# Fitting a nanobody to a bacterial ABM domain protein

The problem at this site on a bacterial ABM domain-containing protein is that greasy and charged side chains sit close together. Its helices and a neighboring loop mix leucine, valine and isoleucine with lysine, aspartate and glutamine, so a binder must cover hydrocarbon without stranding polar groups.

Target sequence: MMYATLLTLNLGPGMRSVAEKLADQFTLVIRGMKGFKSQIHFGDETAGEYSSVTIYESKEDAEASMTANRPKLEQAIKDIVKGPPTIKIYEVYEPKT

Starting nanobody: QVQLVESGGGLVQPGRSLRLSCAASGYGVGRGSMAWYRQAPGKQRELVASINIIDKTRYADSVKGRFTISRDNGKNTVYLQMNSLKPEDTAVYYCNVAFTDYWGQGTQVTVSS

Modelled complex:
């Protein structure tokens, strides 16, 4: 069963270029994680909220990636964010036709 | 492929200056945090300086006021200006894309009277 992680950052308005740089930098790390399948990035510039969903092959892979990368993320954003990041894990369900 | 090549090291007398360069390819140095580390013989690699994605710089206490990290996105190069060099600054200096395993091969700095 695949698992998804949802990461959300609150940077505030006017921080789109910063969010894009964070995404570019952490894509280098995330794409190399065991069980990585895909990732999409999205956000709301007016709200200053930026998110990514990352799909992993298994729960174990998702949890290992979070454990390895949460400290790196927290260090990278400590001078930038307007609050702590949120990271949540979900089971993936693909609708049947 | 990301590659980092350091240059500018050498043998200098105490009190002199050196400027290290880290030329990147396959990665834009302005796209993320960049760092300089150093490793002296028999010691662990230590962080010397970093520059984050909003250009905030941080320094090890041992180099504050003497060293300056900067980058030139047009030349895709990160610099470490090292002033008032001391024998304890003797080490191999490495450039790093922060939070990743991308490292240069290093450049030797030797400060000796």
């Amino acid at each position: 069963m695949m698992y998804a992680t949802l990461l959300t950052l609150n940077l505030g308005p006017g921080m789109r270029s910063v969010a894009e740089k964070l995404a570019d930098q952490f894509t280098l790390v995330i794409r190399g994680m065991k069980g990585f399948k895909s990732q999409i990035h999205f956000g709301d510039e007016t709200a200053g909220e930026y998110s990514s969903v990352t799909i992993y092959e298994s729960k174990e892979d998702a949890e290992a990636s979070m454990t390895a990368n949460r400290p790196k993320l927290e260090q990278a954003i400590k001078d930038i964010v307007k609050g702590p990041p949120t990271i949540k894990i979900y089971e993936v369900y693909e609708p049947k036709t | 492929q990301v590659q980092l090549v350091e240059s500018g090291g050498g043998l200098v007398q105490p009190g002199r200056s050196l400027r290290l360069s880290c030329a990147a390819s396959g990665y834009g140095v302005g796209r993320g945090s960049m760092a300089w580390y150093r490793q002296a013989p028999g010691k662990q690699r230590e962080l010397v300086a970093s520059i984050n994605i909003i250009d905030k710089t941080r320094y090890a206490d041992s180099v504050k006021g003497r060293f300056t990290i900067s980058r030139d996105n047009g030349k895709n190069t990160v610099y470490l200006q090292m002033n008032s060099l001391k024998p304890e600054d003797t080490a191999v200096y490495y450039c790093n894309v922060a939070f990743t395993d991308y490292w240069g091969q290093g450049t030797q700095v030797t400060v000796s009277s």

All structures and outcomes here are computed, not measured, with each effect coming from a comparison of predicted interfaces. Each variant is made from the best design so far, the parent, which stays unless I say otherwise. Replacements are always in the binder, and numbering is sequential along each chain rather than an antibody scheme.

## CDR2 and the rim of the interface

The first variant combines Ile53→Gln and Lys56→Trp. Ile53 rests against target Val18, Lys21, Leu22 and Ile80, while Lys56 forms a salt bridge with target Asp79. Following these replacements, the complex is predicted to be much less stable. No reliable pose emerges. Putting an amide on a greasy patch and removing a charge pair could each be costly.

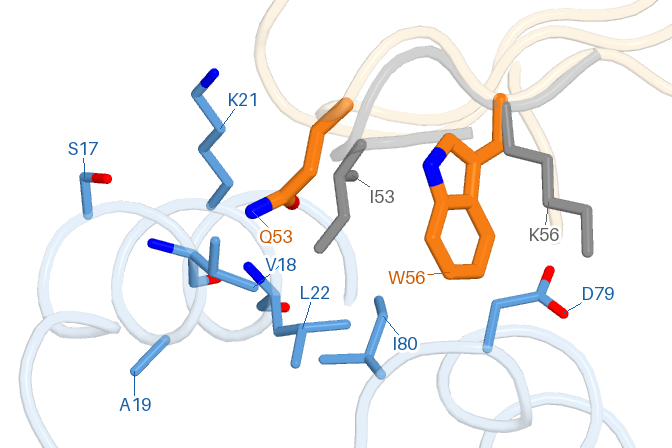
Ile53→Gln and Lys56→Trp, laid onto the parent's pose near target Val18, Leu22, Asp79 and Ile80, with old side chains gray, new ones orange and target residues blue. Dashes in these pictures mark polar contacts in a single prediction; a bond that most other predictions lack is treated as absent in the text.

Next come Ser33→Glu and Tyr102→Glu. Ser33 makes a backbone hydrogen bond to target Gln25, and Tyr102 leans on target Leu28. If both are introduced, binding is expected to stay about the same. Glu33 keeps the backbone bond and Glu102 finds no lasting partner, suggesting that the ring at 102 is dispensable here.

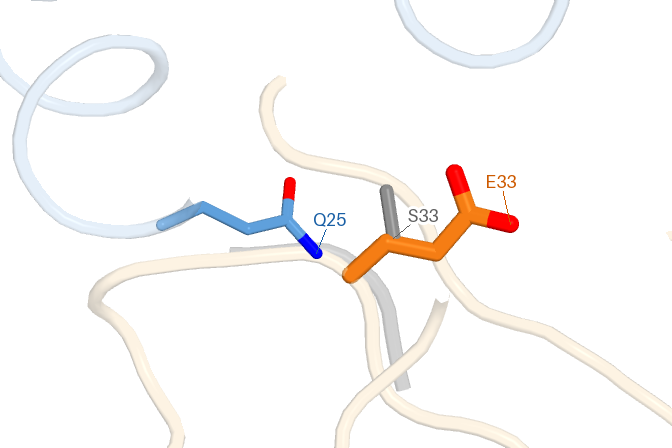
Ser33→Glu beside target Gln25.

Arg58→His changes a residue that pairs with target Asp79 but also lies against the like-charged target Lys78. Applied to the parent, it is binding-neutral in the prediction. His58 holds no consistent contact, so losing an attraction and a repulsion together may roughly cancel.

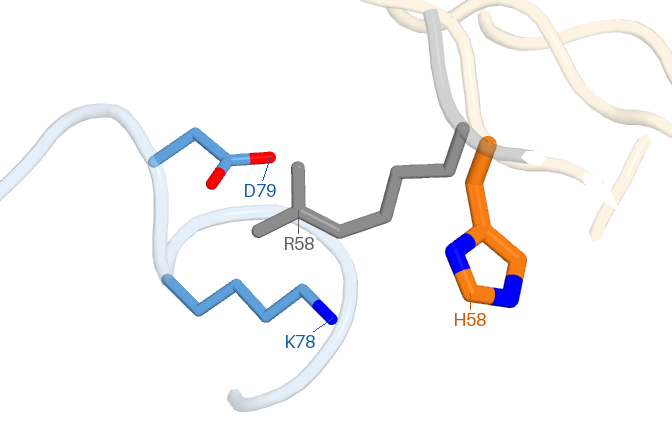
Arg58→His with target Lys78 and Asp79.

## Around target Gln25 and Phe26

Ser33→Arg and Phe99→Leu alter the residue bonded to target Gln25 and the CDR3 ring nestled among target Phe26, Lys72, Gln75 and Ala76. Taken together, they appear to strongly disfavor predicted binding. The binder's placement becomes uncertain. Leucine may underfill the ring's space, and arginine may be unwelcome near the target's lysines.

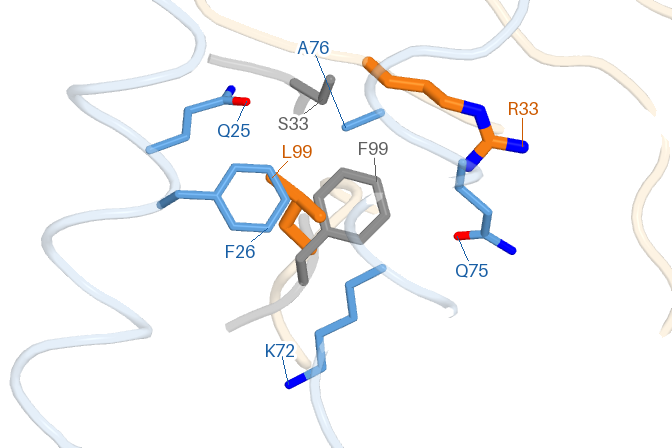
Ser33→Arg and Phe99→Leu among target Gln25, Phe26, Lys72, Gln75 and Ala76.

Phe99→Trp enlarges that same ring, with nothing else changed. Predicted target engagement is reduced relative to the parent. There is no dependable pose to inspect, but the indole is plausibly too broad for the space by target Phe26 and Ala76.

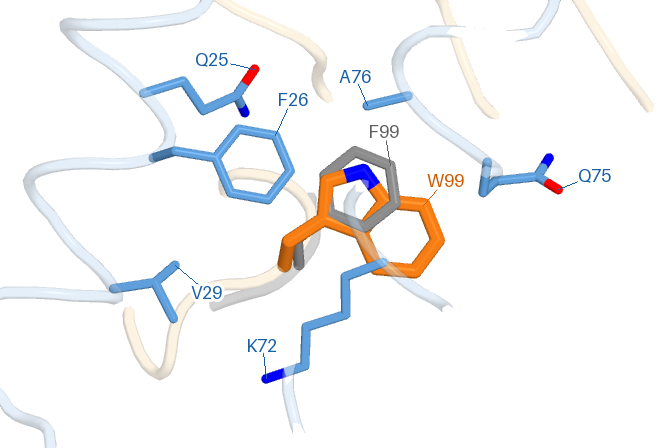
Phe99→Trp near target Phe26, Val29, Lys72 and Ala76.

Ser33→Lys, also alone, puts a positive charge on the residue bonded to target Gln25. Following this replacement, the modelled complex is less stable, and its geometry is unresolved. Since the similarly long glutamate was tolerated in an earlier pair, I suspect charge more than length.

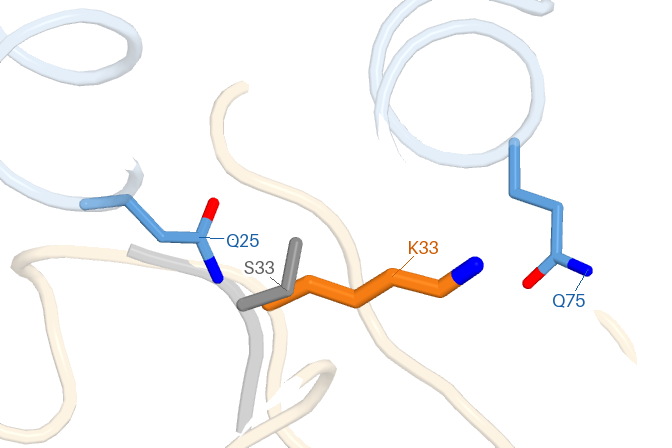
Ser33→Lys near target Gln25 and Gln75.

Arg31→Met is paired with Phe99→Leu. Arg31 forms a salt bridge with target Asp24, and Phe99 sits against target Phe26 and its neighbors. If both go in, binding is predicted to weaken sharply. No clear docking results. Methionine cannot supply the charge and leucine lacks the flat ring, but their shares of the loss cannot be separated.

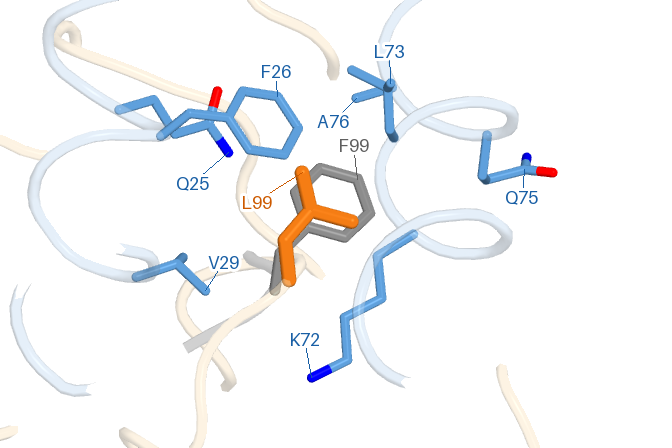
Phe99→Leu among target Phe26, Val29, Lys72 and Ala76.

Ser33→Asn and Asn52→Thr change two hydrogen-bonding residues, partnered with target Gln25 and Asp79 respectively. Applied to the parent, the pair disfavors computed binding. The pose is in doubt. Threonine may be too short to reach target Asp79, though Asn33 could also contribute.

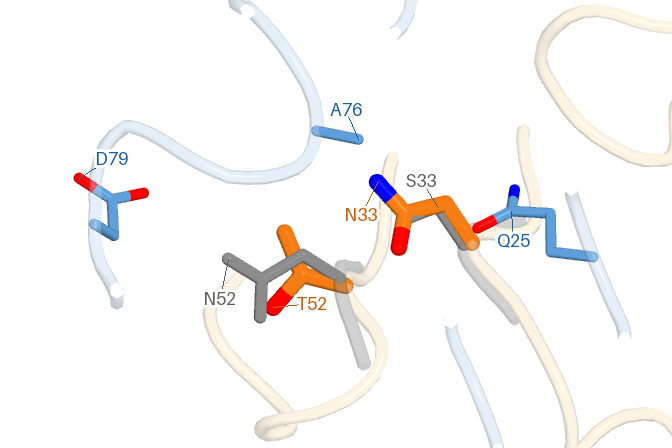
Ser33→Asn and Asn52→Thr with target Gln25, Ala76 and Asp79.

Ile54→Val trims a side chain touching target Ile80, while Phe99→Tyr adds a hydroxyl to the ring by target Phe26. Together they appear binding-neutral in the model. Both keep their predecessors' contacts, probably because the shapes change so little.

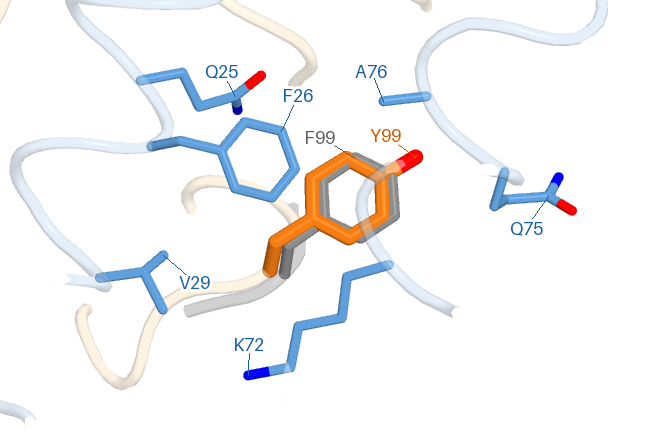
Phe99→Tyr among target Phe26, Lys72, Gln75 and Ala76.

## CDR1 along target Asp24 to Leu28

Arg31→Tyr and Tyr102→Val replace the binder's partners for target Asp24 and Leu28. Predicted engagement falls below the parent's, with no trustworthy pose. Position 102 already tolerated glutamate in another pair, so the missing salt bridge is the likelier cause.

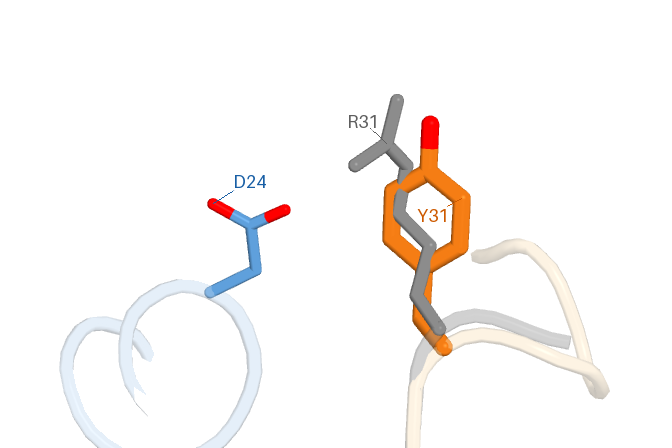
Arg31→Tyr beside target Asp24.

Gly32→Ala adds a methyl where the binder only grazes target Gln25. Following this replacement, the complex is predicted to be more stable, and this variant becomes the parent. Ala32 settles against target Gln25, while binder Tyr27 gains contact with target Asp24 and a hydrogen bond to the target Gln25 backbone. The methyl probably fills a small gap and may steady the loop.

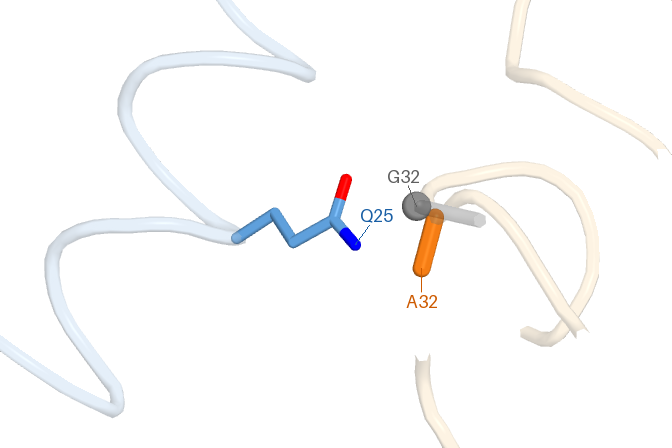
Gly32→Ala beside target Gln25.

Tyr27→Ile comes with Asn52→Tyr. Tyr27 has those added contacts and also covers target Leu28, while Asn52 hydrogen-bonds to target Asp79. If both are introduced, binding is expected to weaken greatly. The model cannot place the binder with confidence. Isoleucine lacks the hydrogen-bonding hydroxyl, and a ring at 52 may crowd the target's loop.

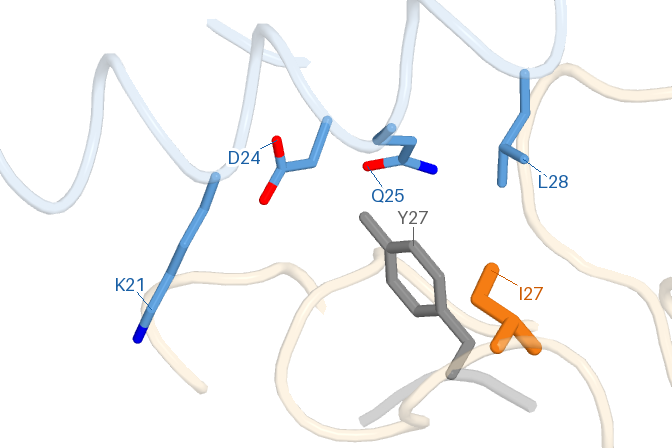
Tyr27→Ile near target Lys21, Asp24, Gln25 and Leu28.

Arg31→Lys and Arg58→Ser replace two arginines. Arg31 touches target Lys21 and pairs with target Asp24; Arg58 pairs with target Asp79 near target Lys78. Applied to the parent, they heavily disfavor predicted binding, and no firm pose is found. Because His58 was tolerated, I lean toward position 31 needing arginine's reach and geometry as well as its charge, though neither replacement is isolated.

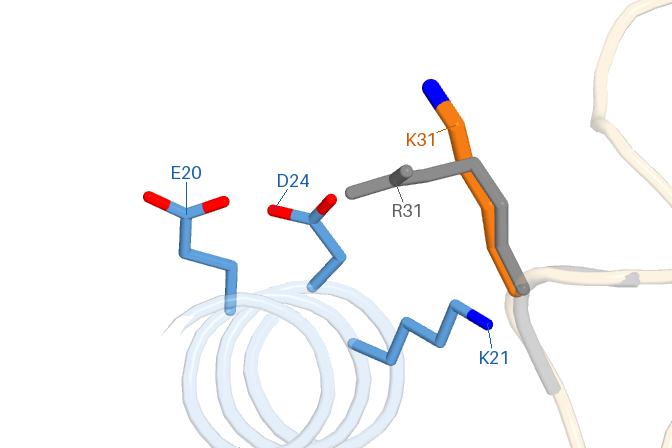
Arg31→Lys near target Glu20, Lys21 and Asp24.

## Where CDR1 and CDR3 meet the helices

Ser33→Ile, at the backbone bond to target Gln25, is combined with Phe99→Tyr, at the ring by target Phe26. Taken together, they appear to favor binding in the prediction, and both are carried forward. Ile33 keeps the backbone bond and lies against target Gln25 and Ala76. Tyr99 retains the ring's contacts except target Gln75. Elsewhere, binder Val97 reaches target Gln25, while binder Tyr27, Ala32 and Ile53 lose some packing. Tyr99 was neutral in an earlier pair, so isoleucine's added packing is a plausible but unproven source of the gain.

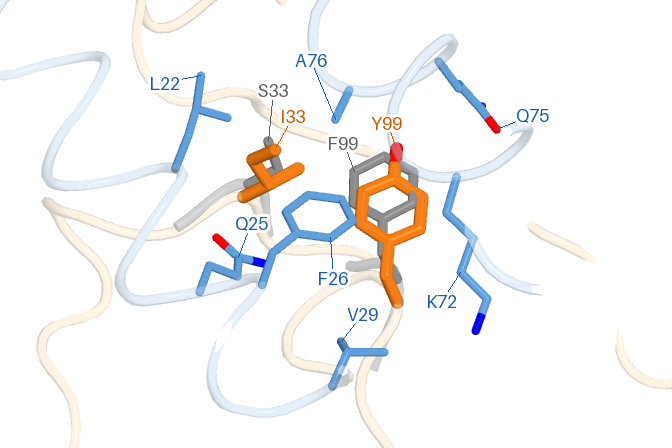
Ser33→Ile and Phe99→Tyr among target Gln25, Phe26, Lys72 and Ala76.

Gly30→Val and Arg31→Val put branched side chains where Gly30 skims target Lys21 and Arg31 pairs with target Asp24. Predicted engagement drops far below the parent's. The valines only brush target Asp24 and Gln25, and binder Tyr27 loses its hold on target Gln25 and Leu28. Despite a new backbone bond from binder Ala32 to target Gln25, the loop seems to shift unfavorably without its salt bridge.

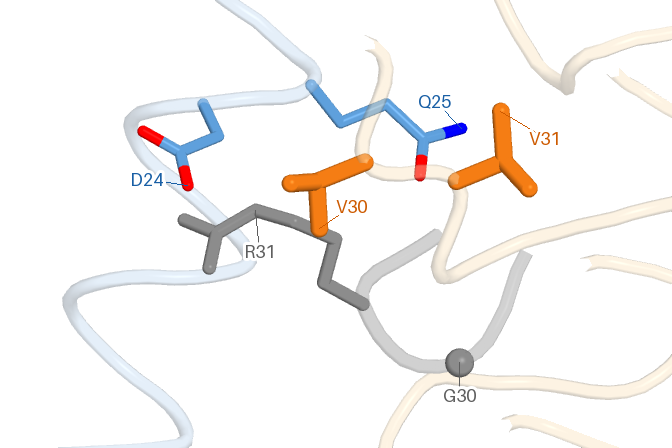
Gly30→Val and Arg31→Val near target Asp24 and Gln25, with the old binder laid onto the new pose.

Tyr27→Lys and Tyr99→Gly remove two rings, one on target Gln25 and Leu28, the other on target Phe26, Lys72 and Ala76. Following these replacements, the computed complex is far less stable. Its arrangement is unclear, likely because neither a flexible amine nor glycine can cover those surfaces.

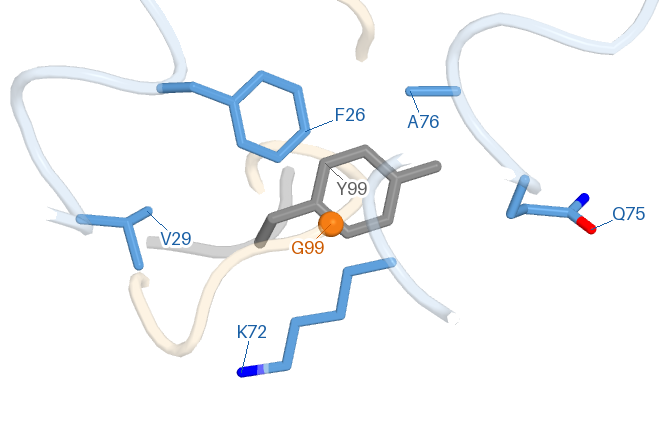
Tyr99→Gly near target Phe26, Val29, Lys72 and Ala76.

Gly30→Ser accompanies Ile33→Asp. Gly30 scarcely meets target Lys21, while Ile33 has its backbone bond to target Gln25 and packing on target Gln25 and Ala76. If both are introduced, binding is predicted to improve, so both are kept. Ser30 stays marginal, but Asp33 adds a side-chain hydrogen bond to target Gln25. Binder Ile53 regains target Ile80, Ile54 reaches target Val18, and Tyr27 bonds to the target Asp24 backbone, while binder Val97 and Ala98 let go of target Gln25. The carboxylate probably suits the target's amide, although Ser30 may help shape the loop.

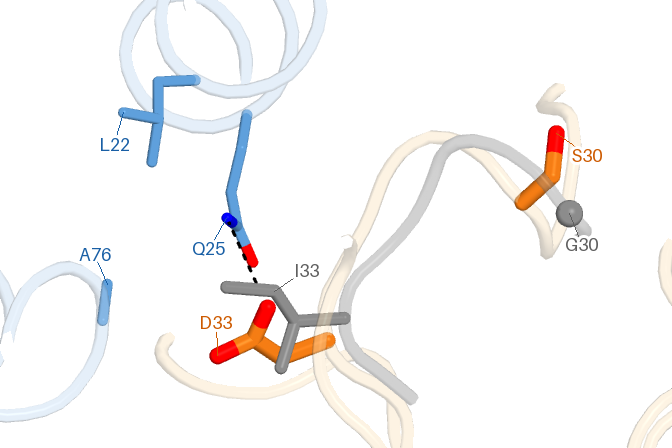
Gly30→Ser and Ile33→Asp near target Leu22, Gln25 and Ala76.

## What this target wants

The best design carries Gly30→Ser, Gly32→Ala, Ser33→Asp and Phe99→Tyr. It has a confidently modelled interface and is predicted to bind far better than the starting nanobody.

Final sequence: QVQLVESGGGLVQPGRSLRLSCAASGYGVSRADMAWYRQAPGKQRELVASINIIDKTRYADSVKGRFTISRDNGKNTVYLQMNSLKPEDTAVYYCNVAYTDYWGQGTQVTVSS

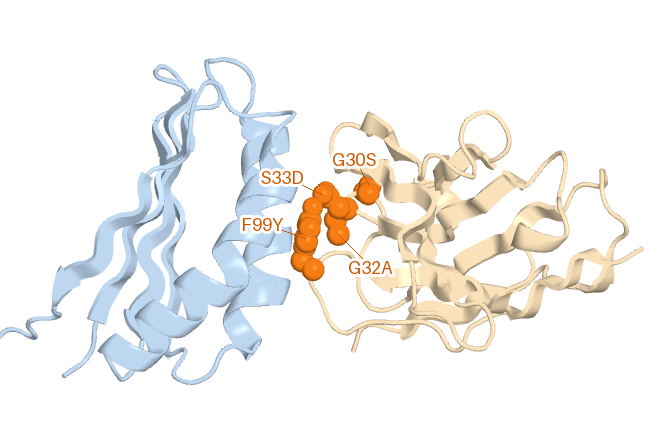
The final complex, with the target pale blue, the binder pale orange and side chains that differ from the start as orange spheres.

The predictions favor a close fit around target Gln25, with alanine at binder position 32 and aspartate at 33, where isoleucine also does well. They favor arginine at 31 for target Asp24, tyrosine at 27 over target Leu28, and phenylalanine or tyrosine at 99 near target Lys72 and Ala76. In CDR2, they support aliphatic side chains at 53 and 54 for the patch around target Ile80, with Asn52 and Lys56 facing target Asp79. Positions 58 and 102 look more forgiving.

They argue against positive charge at 33, tryptophan or a nonaromatic residue at 99, and giving up Arg31. Only Ala32, Lys33, His58 and Trp99 are tested alone, so the other preferences are inferred from paired replacements.